A tryptophan in a loop is the most distinctive residue of this site, which also includes a strand and several acidic side chains. The target is 8-oxo-dGTP diphosphatase from Bacteria candidate phyla. Every structure and outcome here is a computer prediction, not a measurement.

Target sequence: MPKKPIEYDEKKSHYIAATAIIMKKGKYLIAKRASWEKSFPNLWTVPGGKLETKDYINTPKSTNSPQWYNIIERLLQREVSEEVGLKIKNIRYLCDLVFLRPDRIPVVTFSMYADWAGGRVVLEDSLTDYAWVTTKEAKKYELIDGIWEELEMLDKILSGKKVTKWQKK

Starting minibinder: DEFERLVKEFLEVFEEYRKENKDADASVTVAKDEEGRPVAVKYASSGKSSPLYKKLKEILKKLKKQ

Structure prediction before any mutation:
Amino acid sequence: MPKKPIEYDEKKSHYIAATAIIMKKGKYLIAKRASWEKSFPNLWTVPGGKLETKDYINTPKSTNSPQWYNIIERLLQREVSEEVGLKIKNIRYLCDLVFLRPDRIPVVTFSMYADWAGGRVVLEDSLTDYAWVTTKEAKKYELIDGIWEELEMLDKILSGKKVTKWQKK
Amino acid sequence: DEFERLVKEFLEVFEEYRKENKDADASVTVAKDEEGRPVAVKYASSGKSSPLYKKLKEILKKLKKQ
């Protein structure tokens, strides 16, 4: 690493987040954000969160360099456990997006999907309700924009269709 | 099972918390299966500084490992 101060460039810097569409017995987990949340209060979402340095900094490096592989998987396993109390496996990429926060910080989000691998739903403070839903059932919920189309995209993939891009319906 | 035992422990501590923190907006809901066994826990509280709040969070952490 250079010995000089690291130069930050806002044009090249993004927070990194990931979300997980969790599959169990033909349904997907959605959860309702609390009314006191600053972003998207009272809207339904899928579990996820932002990458933090604590996800890797105190763990063994993956190589002889300062590199940690499989970091999105680690992030999602932590966030899913913390937010909804579940274990997941077979994490796979669905799509990605950038979101501008109200404070204008850009966030690249990796939307992933995974199999439920254990645990029962345990929510606290940031999420106040949950539901296991099909894509059709999800229409009855006020989801964060774009999430319903992610569920529809996943439906098509699971039925054997080649779908590589998110599309507005 | 251990999840059920922890839910019972959580509910006991939560009742004590509510008695000591009457001004806090707090709730817990336990979803149960047809046999009455707990299958989900929803918990929220506006008050976050009590020693009992810390104990509730410790139990939630254990529940999430089940």
């Amino acid at each position: 690493m250079p010995k000089k101060p690291i130069e930050y460039d806002e044009k090249k810097s993004h927070y990194i987040a990931a979300t997980a569409i969790i599959m169990k017995k033909g349904k997907y987990l959605i959860a309702k954000r609390a009314s006191w949340e600053k972003s998207f209060p009272n809207l339904w979402t899928v579990p996820g969160g932002k990458l933090e340095t604590k996800d890797y900094i105190n763990t063994p490096k993956s190589t002889n360099s300062p590199q940690w592989y499989n970091i999105i998987e680690r992030l999602l396993q932590r966030e899913v456990s913390e937010e909804v109390g579940l274990k997941i496996k077979n994490i796979r990429y669905l799509c990605d997006l950038v979101f501008l926060r109200p404070d204008r910080i850009p966030v690249v989000t990796f939307s992933m999907y995974a199999d439920w691998a254990g645990g029962r739903v345990v929510l606290e403070d940031s999420l106040t309700d949950y539901a296991w839903v099909t894509t059709k059932e999800a229409k009855k919920y006020e989801l964060i924009d774009g999430i319903w189309e992610e569920l529809e995209m996943l439906d098509k993939i699971l039925s054997g269709k080649k779908v590589t891009k998110w599309q507005k319906k | 099972d251990e999840f059920e035992r922890l839910v019972k422990e959580f509910l006991e501590v939560f009742e004590e918390y509510r008695k000591e923190n009457k001004d806090a907006d707090a709730s817990v809901t336990v979803a149960k299966d047809e046999e009455g066994r707990p299958v989900a826990v929803k918990y929220a509280s506006s008050g976050k500084s009590s020693p009992l709040y810390k104990k509730l969070k410790e139990i939630l952490k254990k529940l999430k490992k089940q």

At the start, binder Val41 and Tyr43 pair through their backbones with target Val121, Leu123 and Asp125, and binder Ala44 rests against the tryptophan, Trp36. All mutations are made in the binder, on the template, meaning the best design so far.

## Design 1

Q: What happens when Leu60 goes to Ile and Leu63 to Ser?

A: The calculation strongly disfavors the pair. In the template's second helix, Leu60 lies against target Glu124 and Leu63 against Val122. The variant cannot be placed reliably. Lost nonpolar contact may be responsible, but neither mutation is isolated.

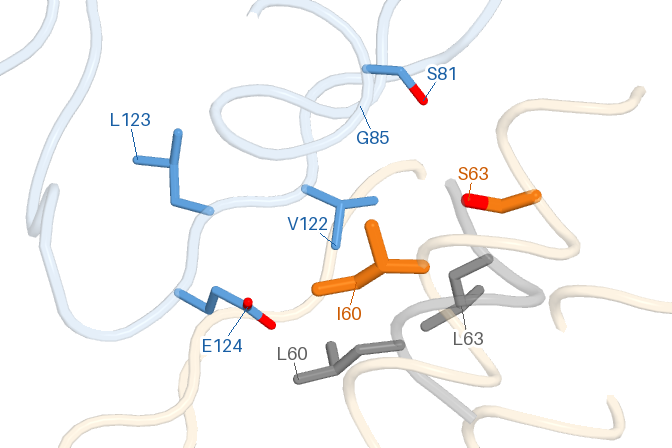
Leu60 to Ile and Leu63 to Ser on the template's pose, with old side chains gray, new ones orange and target residues, including Val122 and Glu124, blue. Only one of the repeated predictions is pictured each time, with dashes for its possible hydrogen bonds; the text follows the consensus of the predictions, so the two can differ.

## Design 2

Q: How does Val41 to Leu, in the pairing strand, fare?

A: It is expected to be a much stronger binder and becomes the template. Leu41 keeps the backbone hydrogen bonds to target Val121 and Leu123 but gives up packing against Val122, and binder Ser45 loses its bond to target Asp125. These contacts do not explain the gain.

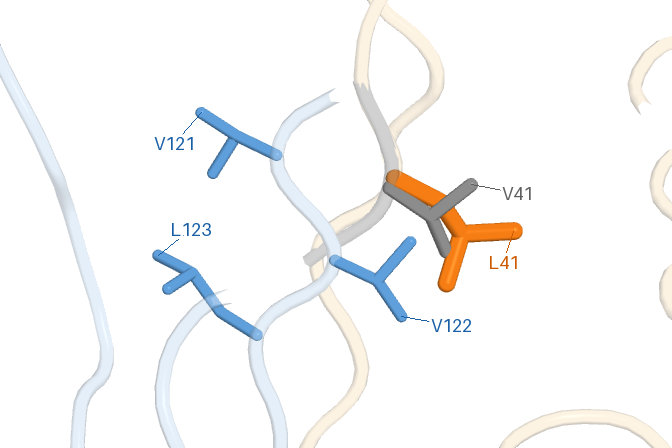
Val41 to Leu beside target Val121, Val122 and Leu123.

## Design 3

Q: What does Tyr43 to Leu do?

A: It is predicted to be harmful. The backbone bond to target Leu123 survives, and binder Lys42 even gains contact with target Thr128. The cost is unexplained, though the ring may help support the binder's strand.

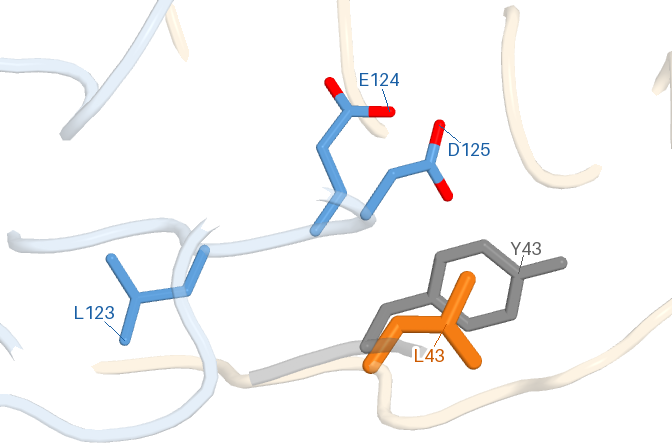
Tyr43 to Leu beside target Leu123, Glu124 and Asp125.

## Design 4

Q: What follows from Arg18 to Lys with Lys42 to Ile?

A: The calculation favors this design, and both mutations are carried forward. Position 18, in the first helix, has no lasting target contact either way. Position 42 loses its salt bridge to target Asp129, keeps Leu123 and Tyr130, and adds Thr128, which binder Ala44 now also touches. A branched, strand-friendly hydrophobe plausibly suits this patch, although the gain belongs to the pair.

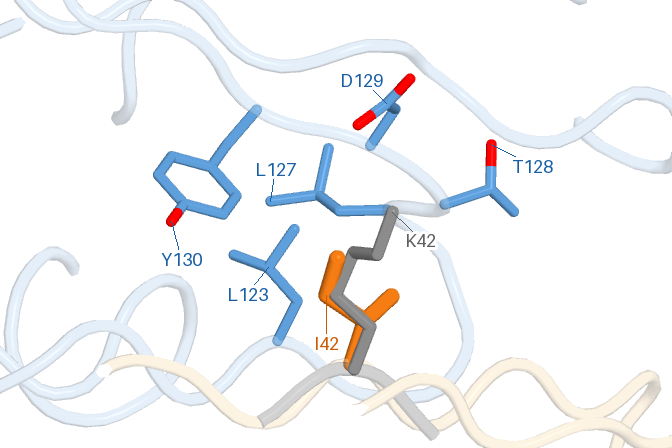
Lys42 to Ile among target Leu123, Thr128, Asp129 and Tyr130.

## Design 5

Q: What is the effect of Val39 to Gln?

A: A much weaker binder is expected. Val39, in the loop before the pairing strand, only grazes target Arg120 and Val121, yet glutamine leaves no dependable complex. Valine may matter more to the binder's own shape than to direct contact.

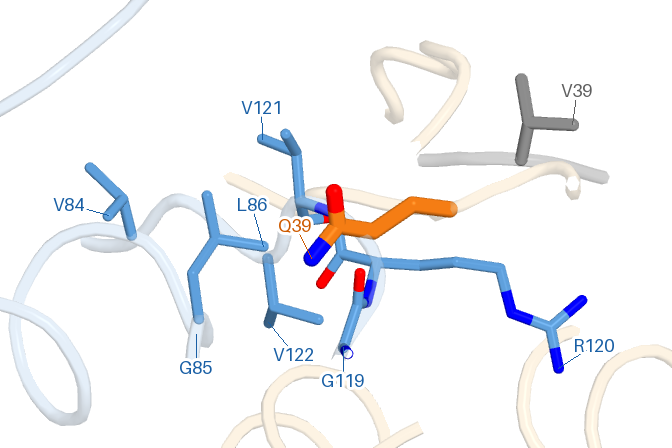
Val39 to Gln on the template's pose, near target Arg120 and Val121.

## Design 6

Q: How do Pro38 to Asp and Ser45 to Ile fare together?

A: They are predicted to be very harmful. The backbone of loop residue Pro38 bonds to target Arg120 in the template, while Ser45 brushes Trp36 and Asp125. The variant's placement is uncertain, perhaps from a looser loop, a bulkier strand residue or both.

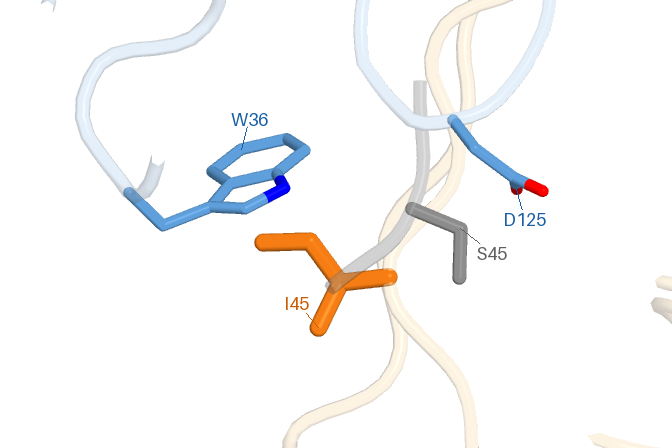
Ser45 to Ile on the template's pose, near target Trp36 and Asp125.

## Design 7

Q: What about Phe3 to Asp with Ala44 to Asp?

A: The design is heavily disfavored by the calculation. In the template, Phe3 of the first helix covers target Arg120 and Val122, and Ala44 meets Trp36 and Thr128. No clear binding mode remains. Burying charge at either spot is probably costly.

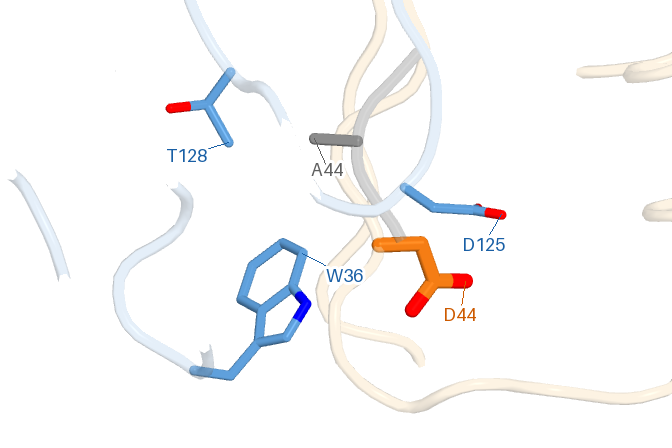
Ala44 to Asp on the template's pose, near target Trp36, Asp125 and Thr128.

## Design 8

Q: How does Leu41 to Tyr compare with the template?

A: It is expected to be a far weaker binder. Leu41 bonds through its backbone to target Val121 and Leu123, whereas the tyrosine variant has no trustworthy placement. Valine and leucine both allow this pairing, so the ring may be too large.

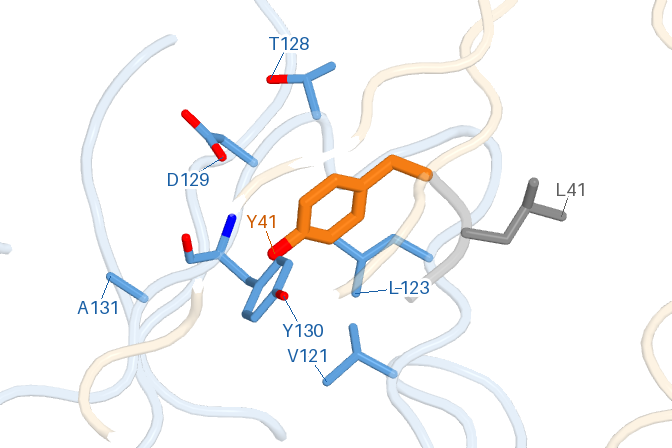
Leu41 to Tyr on the template's pose, near target Val121, Leu123 and Tyr130.

## Design 9

Q: What does Tyr43 to Leu do now that Lys18 and Ile42 are present?

A: Here it is predicted to be very harmful. The Tyr43 backbone bonds to both target Leu123 and Asp125 in this template, and leucine yields no convincing complex. The direction matches design 3, but the penalty apparently depends on the surrounding sequence.

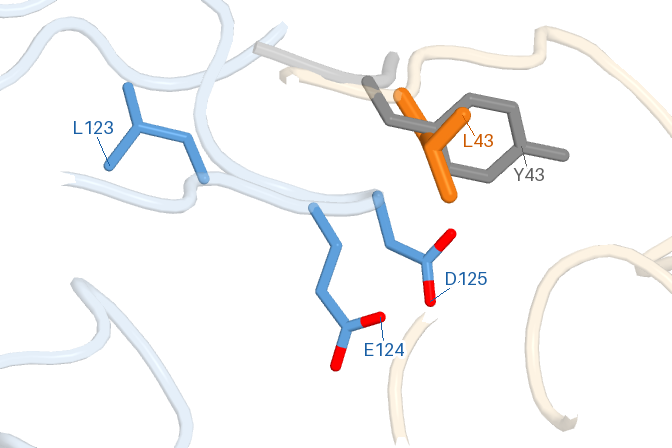
Tyr43 to Leu on the template's pose, near target Leu123, Glu124 and Asp125.

## Design 10

Q: What happens with Ser45 to Leu?

A: The calculation disfavors it sharply. Serine's light touch on target Trp36 and Asp125 gives way to an uncertain arrangement. Isoleucine here also accompanies a large loss in design 6, suggesting poor tolerance for hydrophobic bulk.

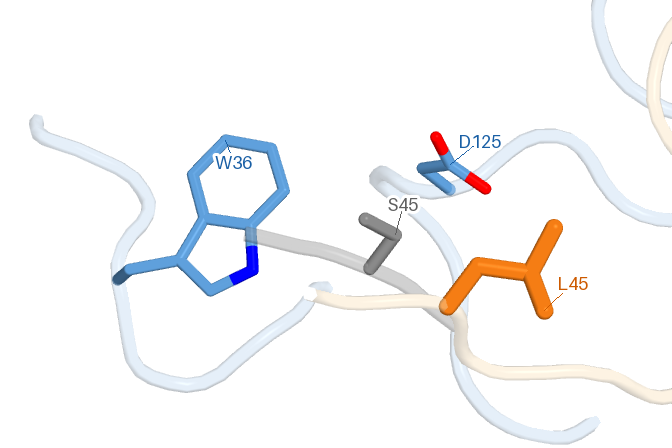
Ser45 to Leu beside target Trp36 and Asp125.

## Design 11

Q: How does Ala31 to Pro, in a loop, fare?

A: It is predicted to be helpful and joins the template. Either residue only skims target Tyr130. Elsewhere, binder Lys65 gains a backbone hydrogen bond to target Lys87, while binder Ala44 loses its packing with target Trp36 and Thr128. Proline may act indirectly by stiffening the loop.

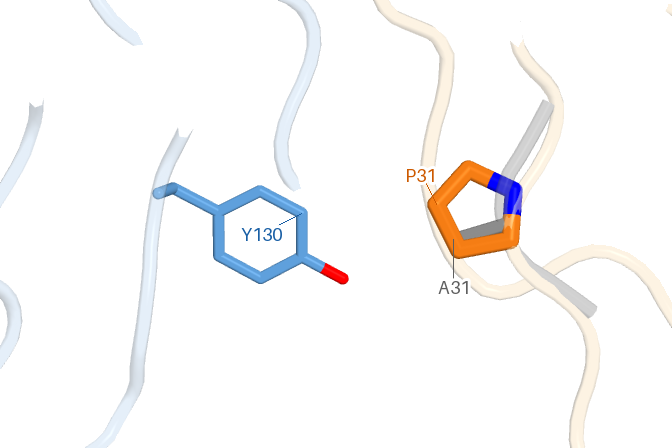
Ala31 to Pro beside target Tyr130.

## Design 12

Q: What comes of Ala40 to Ile?

A: The result is expected to be a much weaker binder. Ala40, just before the pairing strand, nestles against target Val121 and Tyr130. With isoleucine the binder finds no clear position, probably because the space fits little more than a methyl group.

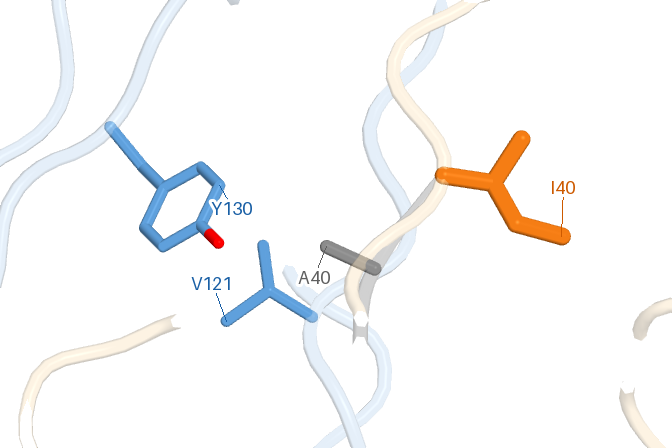
Ala40 to Ile on the template's pose, near target Val121 and Tyr130.

## Design 13

Q: What if Ile42 goes to Pro and Tyr43 to Leu?

A: The pair is strongly disfavored by the calculation. Ile42 normally contacts target Leu123, Thr128 and Tyr130, and Tyr43 bonds to Leu123 and Asp125, but this complex cannot be modelled reliably. Proline tends to disrupt strands, though Leu43 is already disfavored alone.

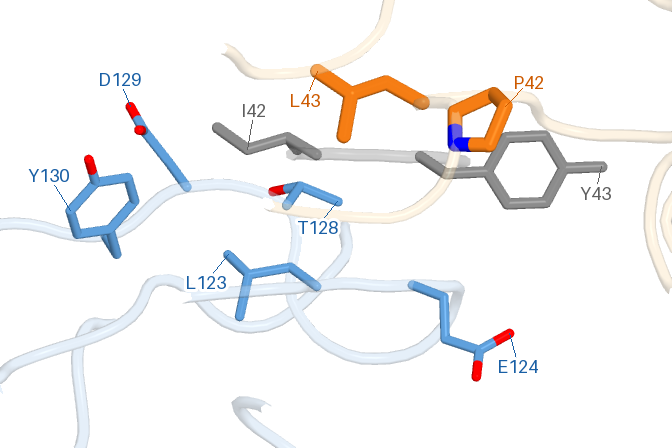
Ile42 to Pro and Tyr43 to Leu on the template's pose, near target Leu123, Thr128 and Tyr130.

## Design 14

Q: What does Leu60 to His do?

A: It is predicted to be very harmful. Packing against target Glu124 is replaced by a faint contact with Asp125. Binder Lys57 loses its salt bridges to both, and binder Tyr43 its backbone bond to target Leu123. The polar ring seems to unsettle neighbouring contacts.

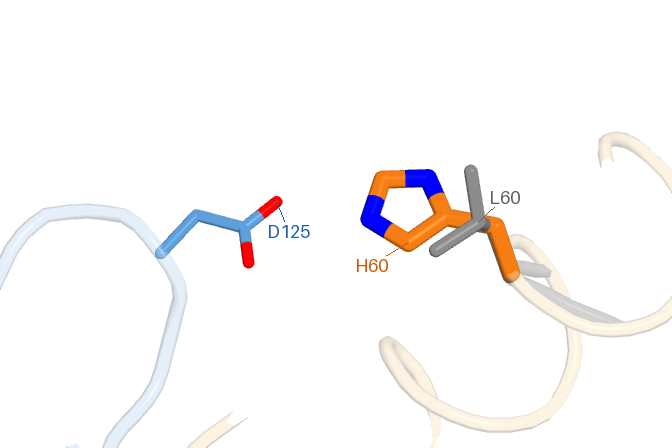
Leu60 to His near target Asp125, with the old binder laid onto the new pose.

## Design 15

Q: How does Ala40 to Ile fare alongside Lys57 to Arg?

A: A far weaker binder is expected. In the template, Ala40 meets target Val121 and Tyr130, and Lys57 pairs with Glu124 and Asp125. The variant's contacts are uncertain. Arginine keeps the charge, and Ile40 alone causes a large loss, so little can be concluded about position 57.

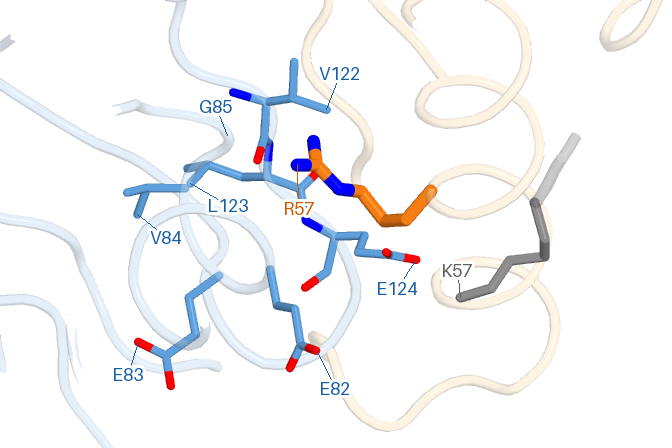
Lys57 to Arg on the template's pose, with target Glu82, Val122 and Glu124.

## Design 16

Q: What is the effect of Leu60 to Arg?

A: The calculation strongly disfavors it. Despite its positive charge, arginine packs against target Val122 instead of Glu124. Binder Asp25, Leu41 and Ala44 gain packing, but the Lys57 salt bridges and the Tyr43 bond to target Leu123 vanish, as with histidine. Those losses appear to outweigh the gains.

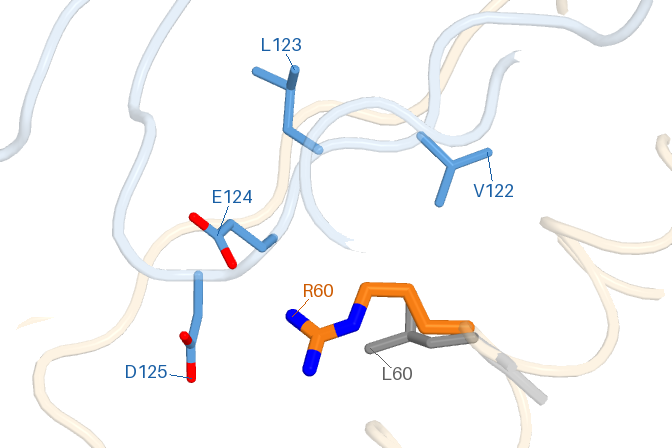
Leu60 to Arg beside target Val122, Leu123, Glu124 and Asp125.

## What the target wants

Design 11 is the best overall and is expected to be a much stronger binder than the start. It carries Arg18 to Lys, Ala31 to Pro, Val41 to Leu and Lys42 to Ile.

Final sequence: DEFERLVKEFLEVFEEYKKENKDADASVTVPKDEEGRPVALIYASSGKSSPLYKKLKEILKKLKKQ

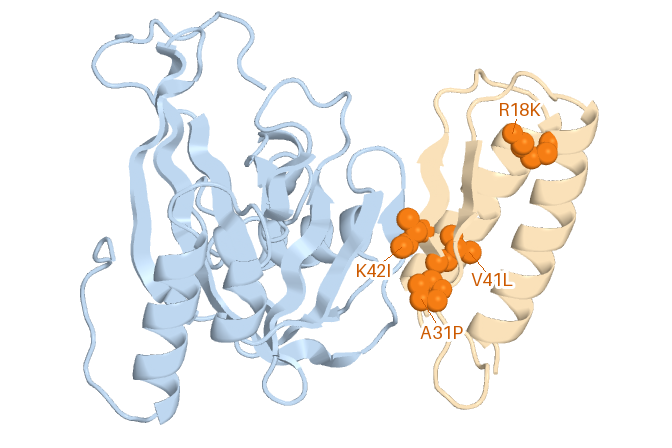
The final complex, with the target pale blue, the binder pale orange and side chains that differ from the start as orange spheres.

The predictions favor a binder strand whose backbone pairs with target Val121, Leu123 and Asp125. Along this stretch they prefer a small Ala40, leucine at 41 and tyrosine at 43. Hydrophobic Ile42, favored together with Lys18, covers target Leu123, Thr128 and Tyr130, and proline is preferred at binder position 31.

Around the strand, the favored design keeps nonpolar Phe3 and Leu63 against target Val122, and Leu60 against target Glu124. Its charges complement the site: binder Asp1 meets target Arg120, while binder Lys57 and Lys64 engage the acidic patch around target Glu124.

The predictions argue against added bulk at binder positions 40 and 45, tyrosine at 41, leucine at 43, glutamine at 39, and histidine or arginine at 60, even with a target acid close by.